A nanobody against a STAS/SEC14 domain protein

A surface that mixes hydrocarbon with charge poses a double problem: a binder must cover the nonpolar side chains while finding partners for the polar groups it withdraws from water. The site considered here, on a STAS/SEC14 domain-containing protein from a Gemmatimonadota bacterium, set leucines, valines and a tryptophan among arginines and carboxylates.

Target sequence: MPFVTIYRPDGVFLGTGSGVITAEQWIEEAKKLYADPRFVEPTRVLWDLRDATFEWPGTSLDAEVEFVRPERTQGRGRVATVVSTDLAFGVGRMFALKASQLEFEARVFREWAPAVEWIEEEF

Starting nanobody: QVQLVESVGGLVQPGDSLRLSCAASGPTDRIIGMAWFRQVPGKEREFVSHISRDGKTNYADSVEGRFTISRDSAKRTVYLQMNTLAPEDTAAYYCAAKYLGLRSYRDPELYDSWGQGTLVTVSS

The predicted pose of the binder on its target:
Amino acid sequence: MPFVTIYRPDGVFLGTGSGVITAEQWIEEAKKLYADPRFVEPTRVLWDLRDATFEWPGTSLDAEVEFVRPERTQGRGRVATVVSTDLAFGVGRMFALKASQLEFEARVFREWAPAVEWIEEEF
Amino acid sequence: QVQLVESVGGLVQPGDSLRLSCAASGPTDRIIGMAWFRQVPGKEREFVSHISRDGKTNYADSVEGRFTISRDSAKRTVYLQMNTLAPEDTAAYYCAAKYLGLRSYRDPELYDSWGQGTLVTVSS
């Protein structure tokens, strides 16, 4: 299993991903998170994916990211993803642009500390 | 996972000094702060000192001026220099690391990794 997530006492969902991750696996993990009864507005999610590599996603990745369409409204929230490769960074930037059409924000980072600083900002 | 190993504590006399160390291993770049806590049997774990990733330090009032927290340049080892030790400093000392909670350094529940603890005894 390439993902481990925990819910922290401060209300942040902290996730770690490792190994080779497909777009489908990422979307399935996100669905589990959204189904968690503790996932309530305003949400704060922080992913460490620096030990992970994404397979080359092609155009099907864009279709998989569409699962965040309005019928899955999450309310206000922030999702920070920390990655180590340029490919993963580019994918994260594309996801952030699609997320901006919804009520939540997504950002991709190359370093842990800036991601934490952003996740902890007041809404 | 980050793993933390404290140095061996000791038995000392009032007025003595002791230095504890805590070595971190694993994905240490996740660490945004490290702290020392202490616990006397039958009491809650008490905050002692904290050092942030950017080097800021914080102390409990009971130890400020006597204890100094520091870190090596590689940021893998944290130290607690304990001067002017008194019997009330007798406790099990625990090193802890957190991945989040930049401004919440006193709450032990927000720490993500803990050492096994090391006993410091100051004779009466």

Each chain was numbered sequentially, without an antibody scheme. All structures and binding outcomes were computed predictions, and none was tested by experiment. Each step mutated the baseline, meaning the best design up to that point.

Step 1. Arg30→Leu/Tyr99→Gly produced a large predicted loss. In CDR1, Arg30 had formed a salt bridge with target Asp48 and a hydrogen bond with target Thr16. Both it and Tyr99 of CDR3 had rested against target Trp112 and made backbone hydrogen bonds to it. The variant could not be placed reliably, and neither mutation could be blamed individually.

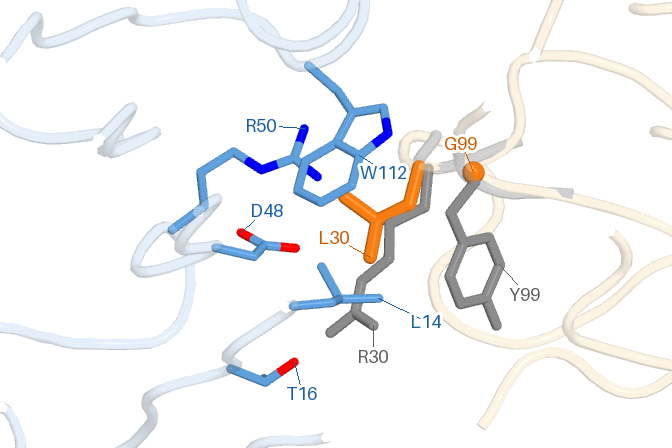
Arg30→Leu/Tyr99→Gly laid onto the earlier pose near target Thr16, Asp48 and Trp112, with old side chains gray, new ones orange and target residues blue. The close-ups each come from a single predicted structure, whose polar contacts are dashed; the description keeps to bonds found in a majority of the models.

Step 2. Leu102→Phe/Glu109→Pro left predicted binding essentially unchanged. Phenylalanine, like leucine, lay against Val116 and Glu117 of the target helix and kept the backbone hydrogen bond to Glu120. Binder residue 109 still only grazed target Pro9. Neither mutation was retained.

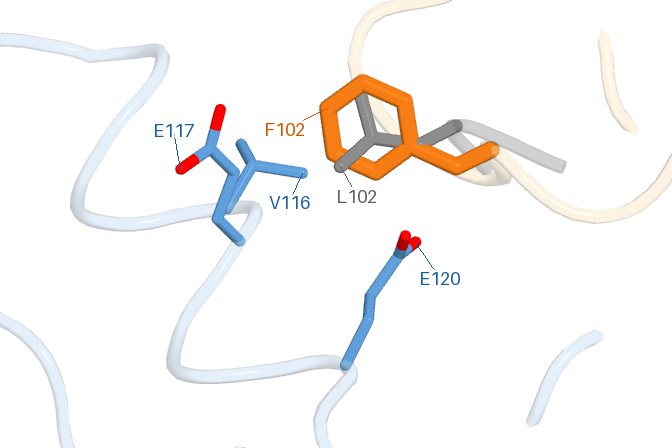
Leu102→Phe beside target Val116, Glu117 and Glu120.

Step 3. With Tyr99→Asp, the predicted loss was large. A short carboxylate replaced the ring that had leaned on target Trp112, and no dependable binding mode emerged. Burying a charge beside the indole was probably costly.

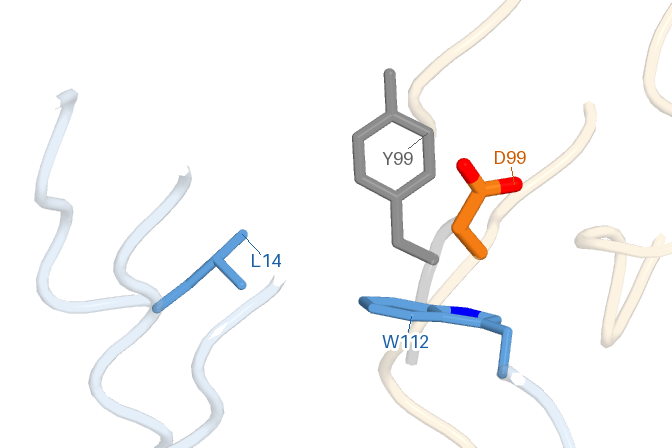
Tyr99→Asp near target Leu14 and Trp112.

Step 4. Ser52→Arg gave a predicted loss. Neither residue at this CDR2 position touched the target consistently, yet binder Leu100 lost contact with target Leu46, and binder Leu102 with target Val116 and Glu117. The bulkier side chain may have disturbed CDR3 indirectly.

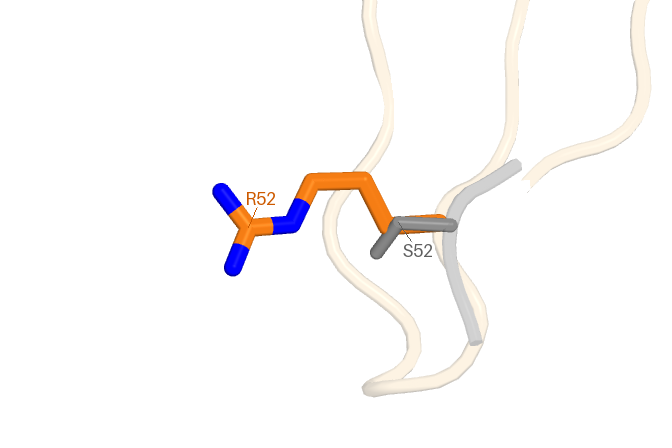
Ser52→Arg, with no target residue near enough to be drawn.

Step 5. Arg30→Ser/Leu100→Tyr led to a large predicted loss. Binder Leu100 had nestled among target Arg8, Val12, Leu14, Leu46 and Val116, between the strands and the helix. Tyrosine may have been too large there, and serine could not replace the salt bridge to target Asp48. The two effects were not separable, and the variant's placement was uncertain.

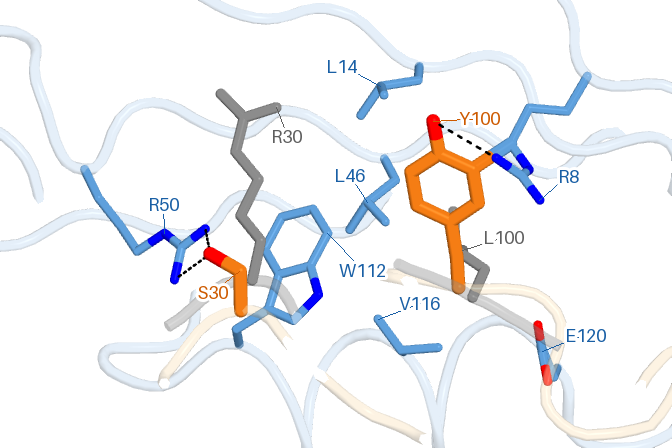
Arg30→Ser/Leu100→Tyr among target Arg8, Leu14, Leu46, Trp112 and Val116.

Step 6. Leu102→Asn/Glu109→Val proved neutral in the prediction. Asparagine traded packing along the target helix for an extra hydrogen bond to Glu120, while valine took up contact with target Pro9 as binder Leu110 relinquished it. These exchanges apparently balanced, and the baseline stood.

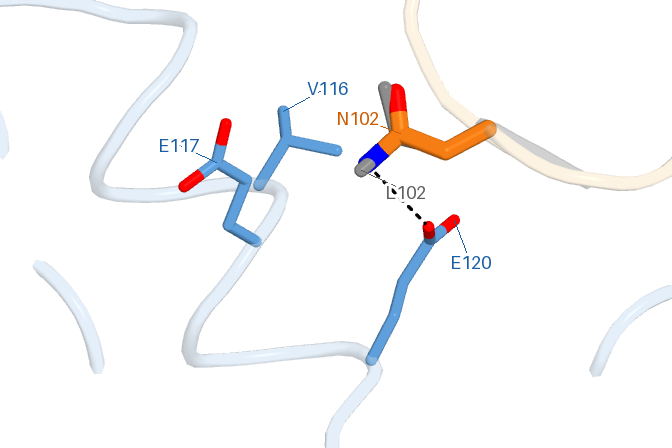
Leu102→Asn alongside target Val116, Glu117 and Glu120.

Step 7. Glu109→Leu/Leu110→Met made no appreciable difference to predicted binding. Leu110 had touched both Pro9 and Asp10 in a target loop; methionine kept only Asp10, and the new Leu109 merely brushed Pro9. Covering that proline seemed to matter little, and the starting design remained the baseline.

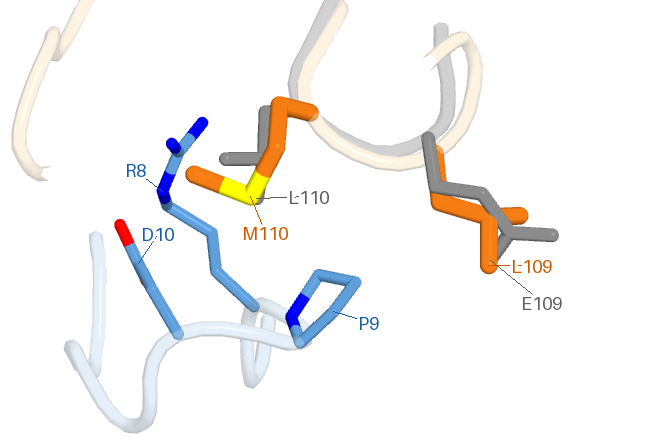
Glu109→Leu/Leu110→Met next to target Arg8, Pro9 and Asp10.

Step 8. Gly101→Ser brought a predicted gain. Glycine had offered only a backbone hydrogen bond to target Glu120. Serine preserved it and added hydrogen bonds to target Arg8 and Asp10, although binder Leu110 slipped off target Pro9. A small hydroxyl group, able to donate and accept, plausibly suited these oppositely charged neighbors. This variant became the baseline.

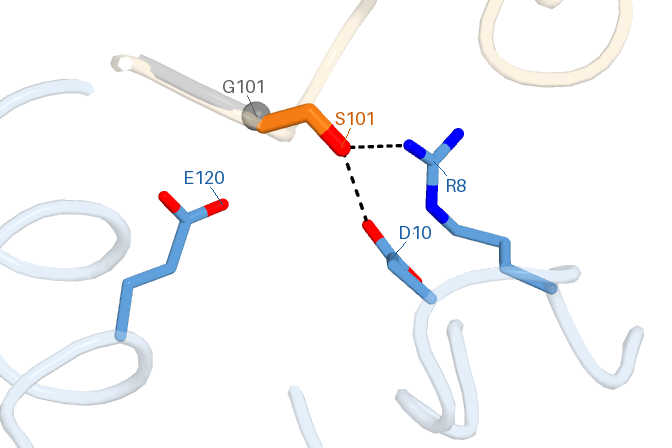
Gly101→Ser with target Arg8, Asp10 and Glu120.

Step 9. Tyr99→Asn incurred a large predicted loss. Without the ring that had met target Trp112, the nanobody again had no well-defined position. Since the neutral amide fared like aspartate, lost bulk or hydrophobicity was a likelier cause than charge alone.

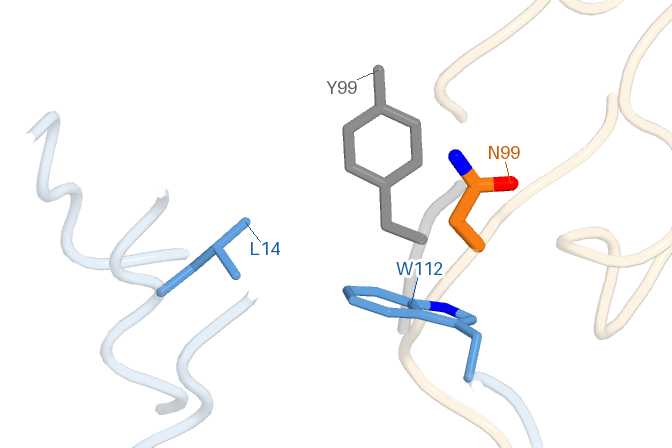
Tyr99→Asn near target Leu14 and Trp112.

Step 10. For Leu100→Asn, the result was a large predicted loss. Leucine had fitted against target Val12, Leu14, Leu46 and Val116, whose hydrocarbon side chains could presumably offer an amide nothing in return for shedding water. No credible complex was obtained.

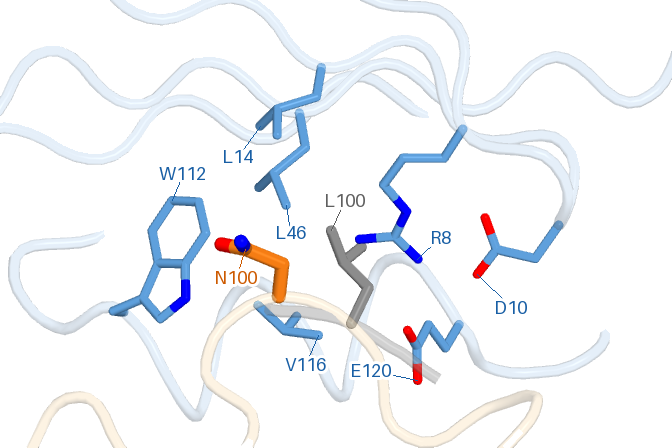
Leu100→Asn amid target Arg8, Leu14, Leu46 and Val116.

Step 11. Arg53→Tyr/Tyr99→Phe yielded a predicted gain. In CDR2, Tyr53 maintained the contact that arginine had made with target Ala113 and added a hydrogen bond to target Glu117. Binder Phe99 kept the backbone hydrogen bond to target Trp112 but no longer packed against it. The added bond may have helped, but neither mutation was tried alone. Both joined Ser101 in the baseline.

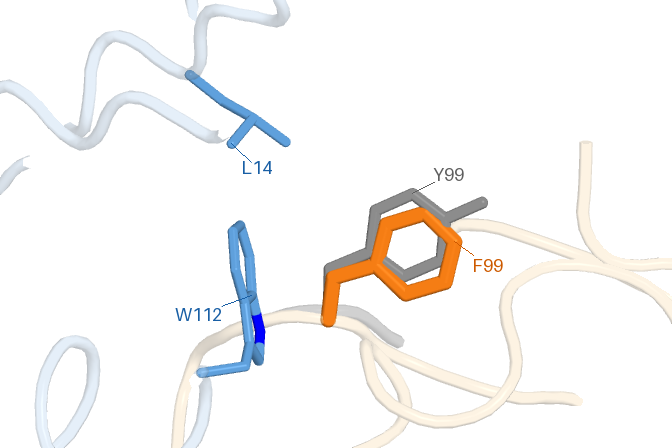
Tyr99→Phe beside target Leu14 and Trp112.

Step 12. Asp112→Glu caused a large predicted loss. The binder's Asp112 had formed a salt bridge with target Arg8. Glutamate carried the same charge on a side chain one methylene longer, yet gave no trustworthy pose, suggesting that the ion pair depended on precise geometry.

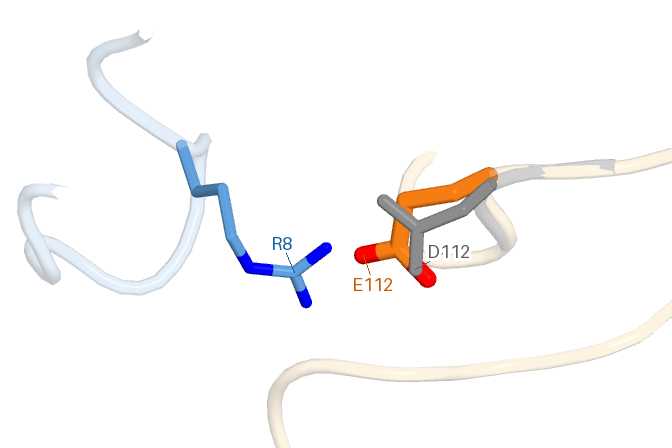
Asp112→Glu laid onto the earlier pose, with target Arg8.

Step 13. Ser101→Ala/Asp112→Thr resulted in a large predicted loss. Alanine lacked serine's hydrogen bonds to target Arg8 and Asp10, and threonine made no lasting contact in place of the salt bridge. Binder Leu100 also parted from target Leu14 and Leu46, and binder Leu110 lost a backbone hydrogen bond that the baseline made to Arg8. Stripping that arginine of partners may have loosened CDR3, though each mutation's share was unknown.

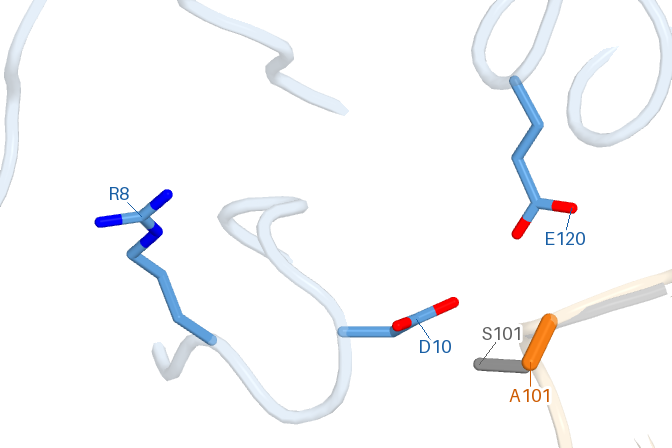
Ser101→Ala with target Arg8, Asp10 and Glu120.

Step 14. After Ser101→Phe, a large loss was predicted. The ring pressed against target Arg8 and Asp10 where serine had hydrogen-bonded, while the backbone bond to target Glu120 survived. Binder Leu100 and Leu110 lost the same contacts as in the preceding step. Nonpolar bulk apparently left the charges unsatisfied and shifted the loop.

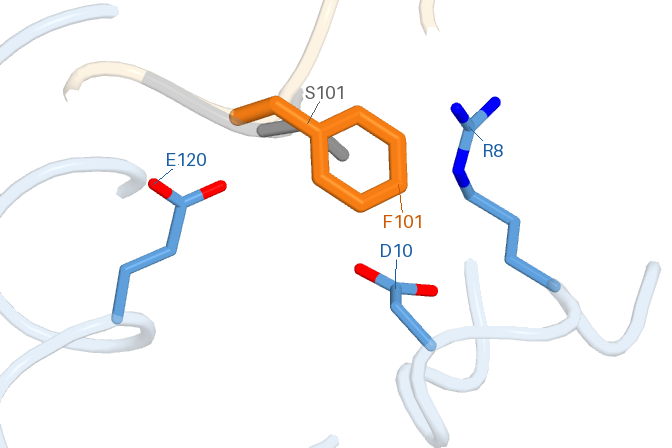
Ser101→Phe beside target Arg8, Asp10 and Glu120.

Step 15. Tyr53→Ser/Ser101→Ile registered a large predicted loss. The pair removed the phenol that had reached target Glu117 and the hydroxyl between target Arg8 and Asp10. Either change could have contributed, and the complex was too uncertain to interpret further.

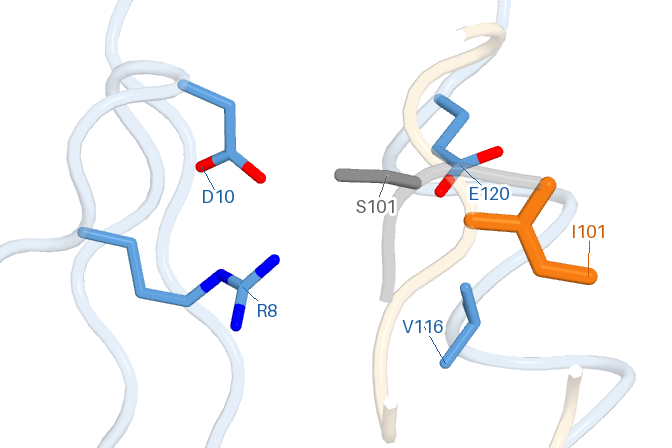
Ser101→Ile near target Arg8, Asp10, Val116 and Glu120.

The best design was that of step 11, carrying Arg53→Tyr/Tyr99→Phe/Gly101→Ser. It represented a large predicted gain over the start, with an interface modelled at moderate confidence.

Final nanobody: QVQLVESVGGLVQPGDSLRLSCAASGPTDRIIGMAWFRQVPGKEREFVSHISYDGKTNYADSVEGRFTISRDSAKRTVYLQMNTLAPEDTAAYYCAAKFLSLRSYRDPELYDSWGQGTLVTVSS

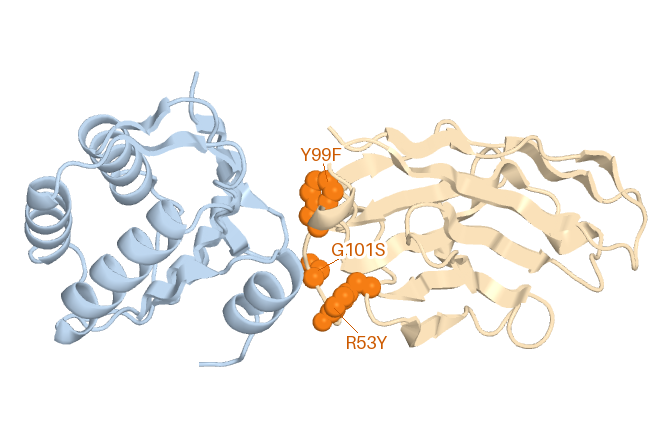
The final complex, with the target pale blue, the binder pale orange and the side chains that differ from the start as orange spheres.

The predictions favored a binder whose CDR3 set a hydrophobic anchor among closely fitted polar groups: Leu100 in the nonpolar patch between the target's strands and helix, Ser101 bridging target Arg8 and Asp10, and Asp112 paired with that arginine. They favored an aromatic residue at binder position 99, although packing on target Trp112 did not fully explain this, and preferred Phe99 together with Tyr53, which reached target Glu117. In CDR1, Asp29 and Arg30 paired with target Arg50 and Asp48, respectively, but neither was tested alone. Binder positions 102, 109 and 110 tolerated the substitutions tried. The predictions disfavored small polar residues at binder position 99, an amide at 100, nonpolar bulk at 101, arginine at 52, and even a slightly longer acid at 112.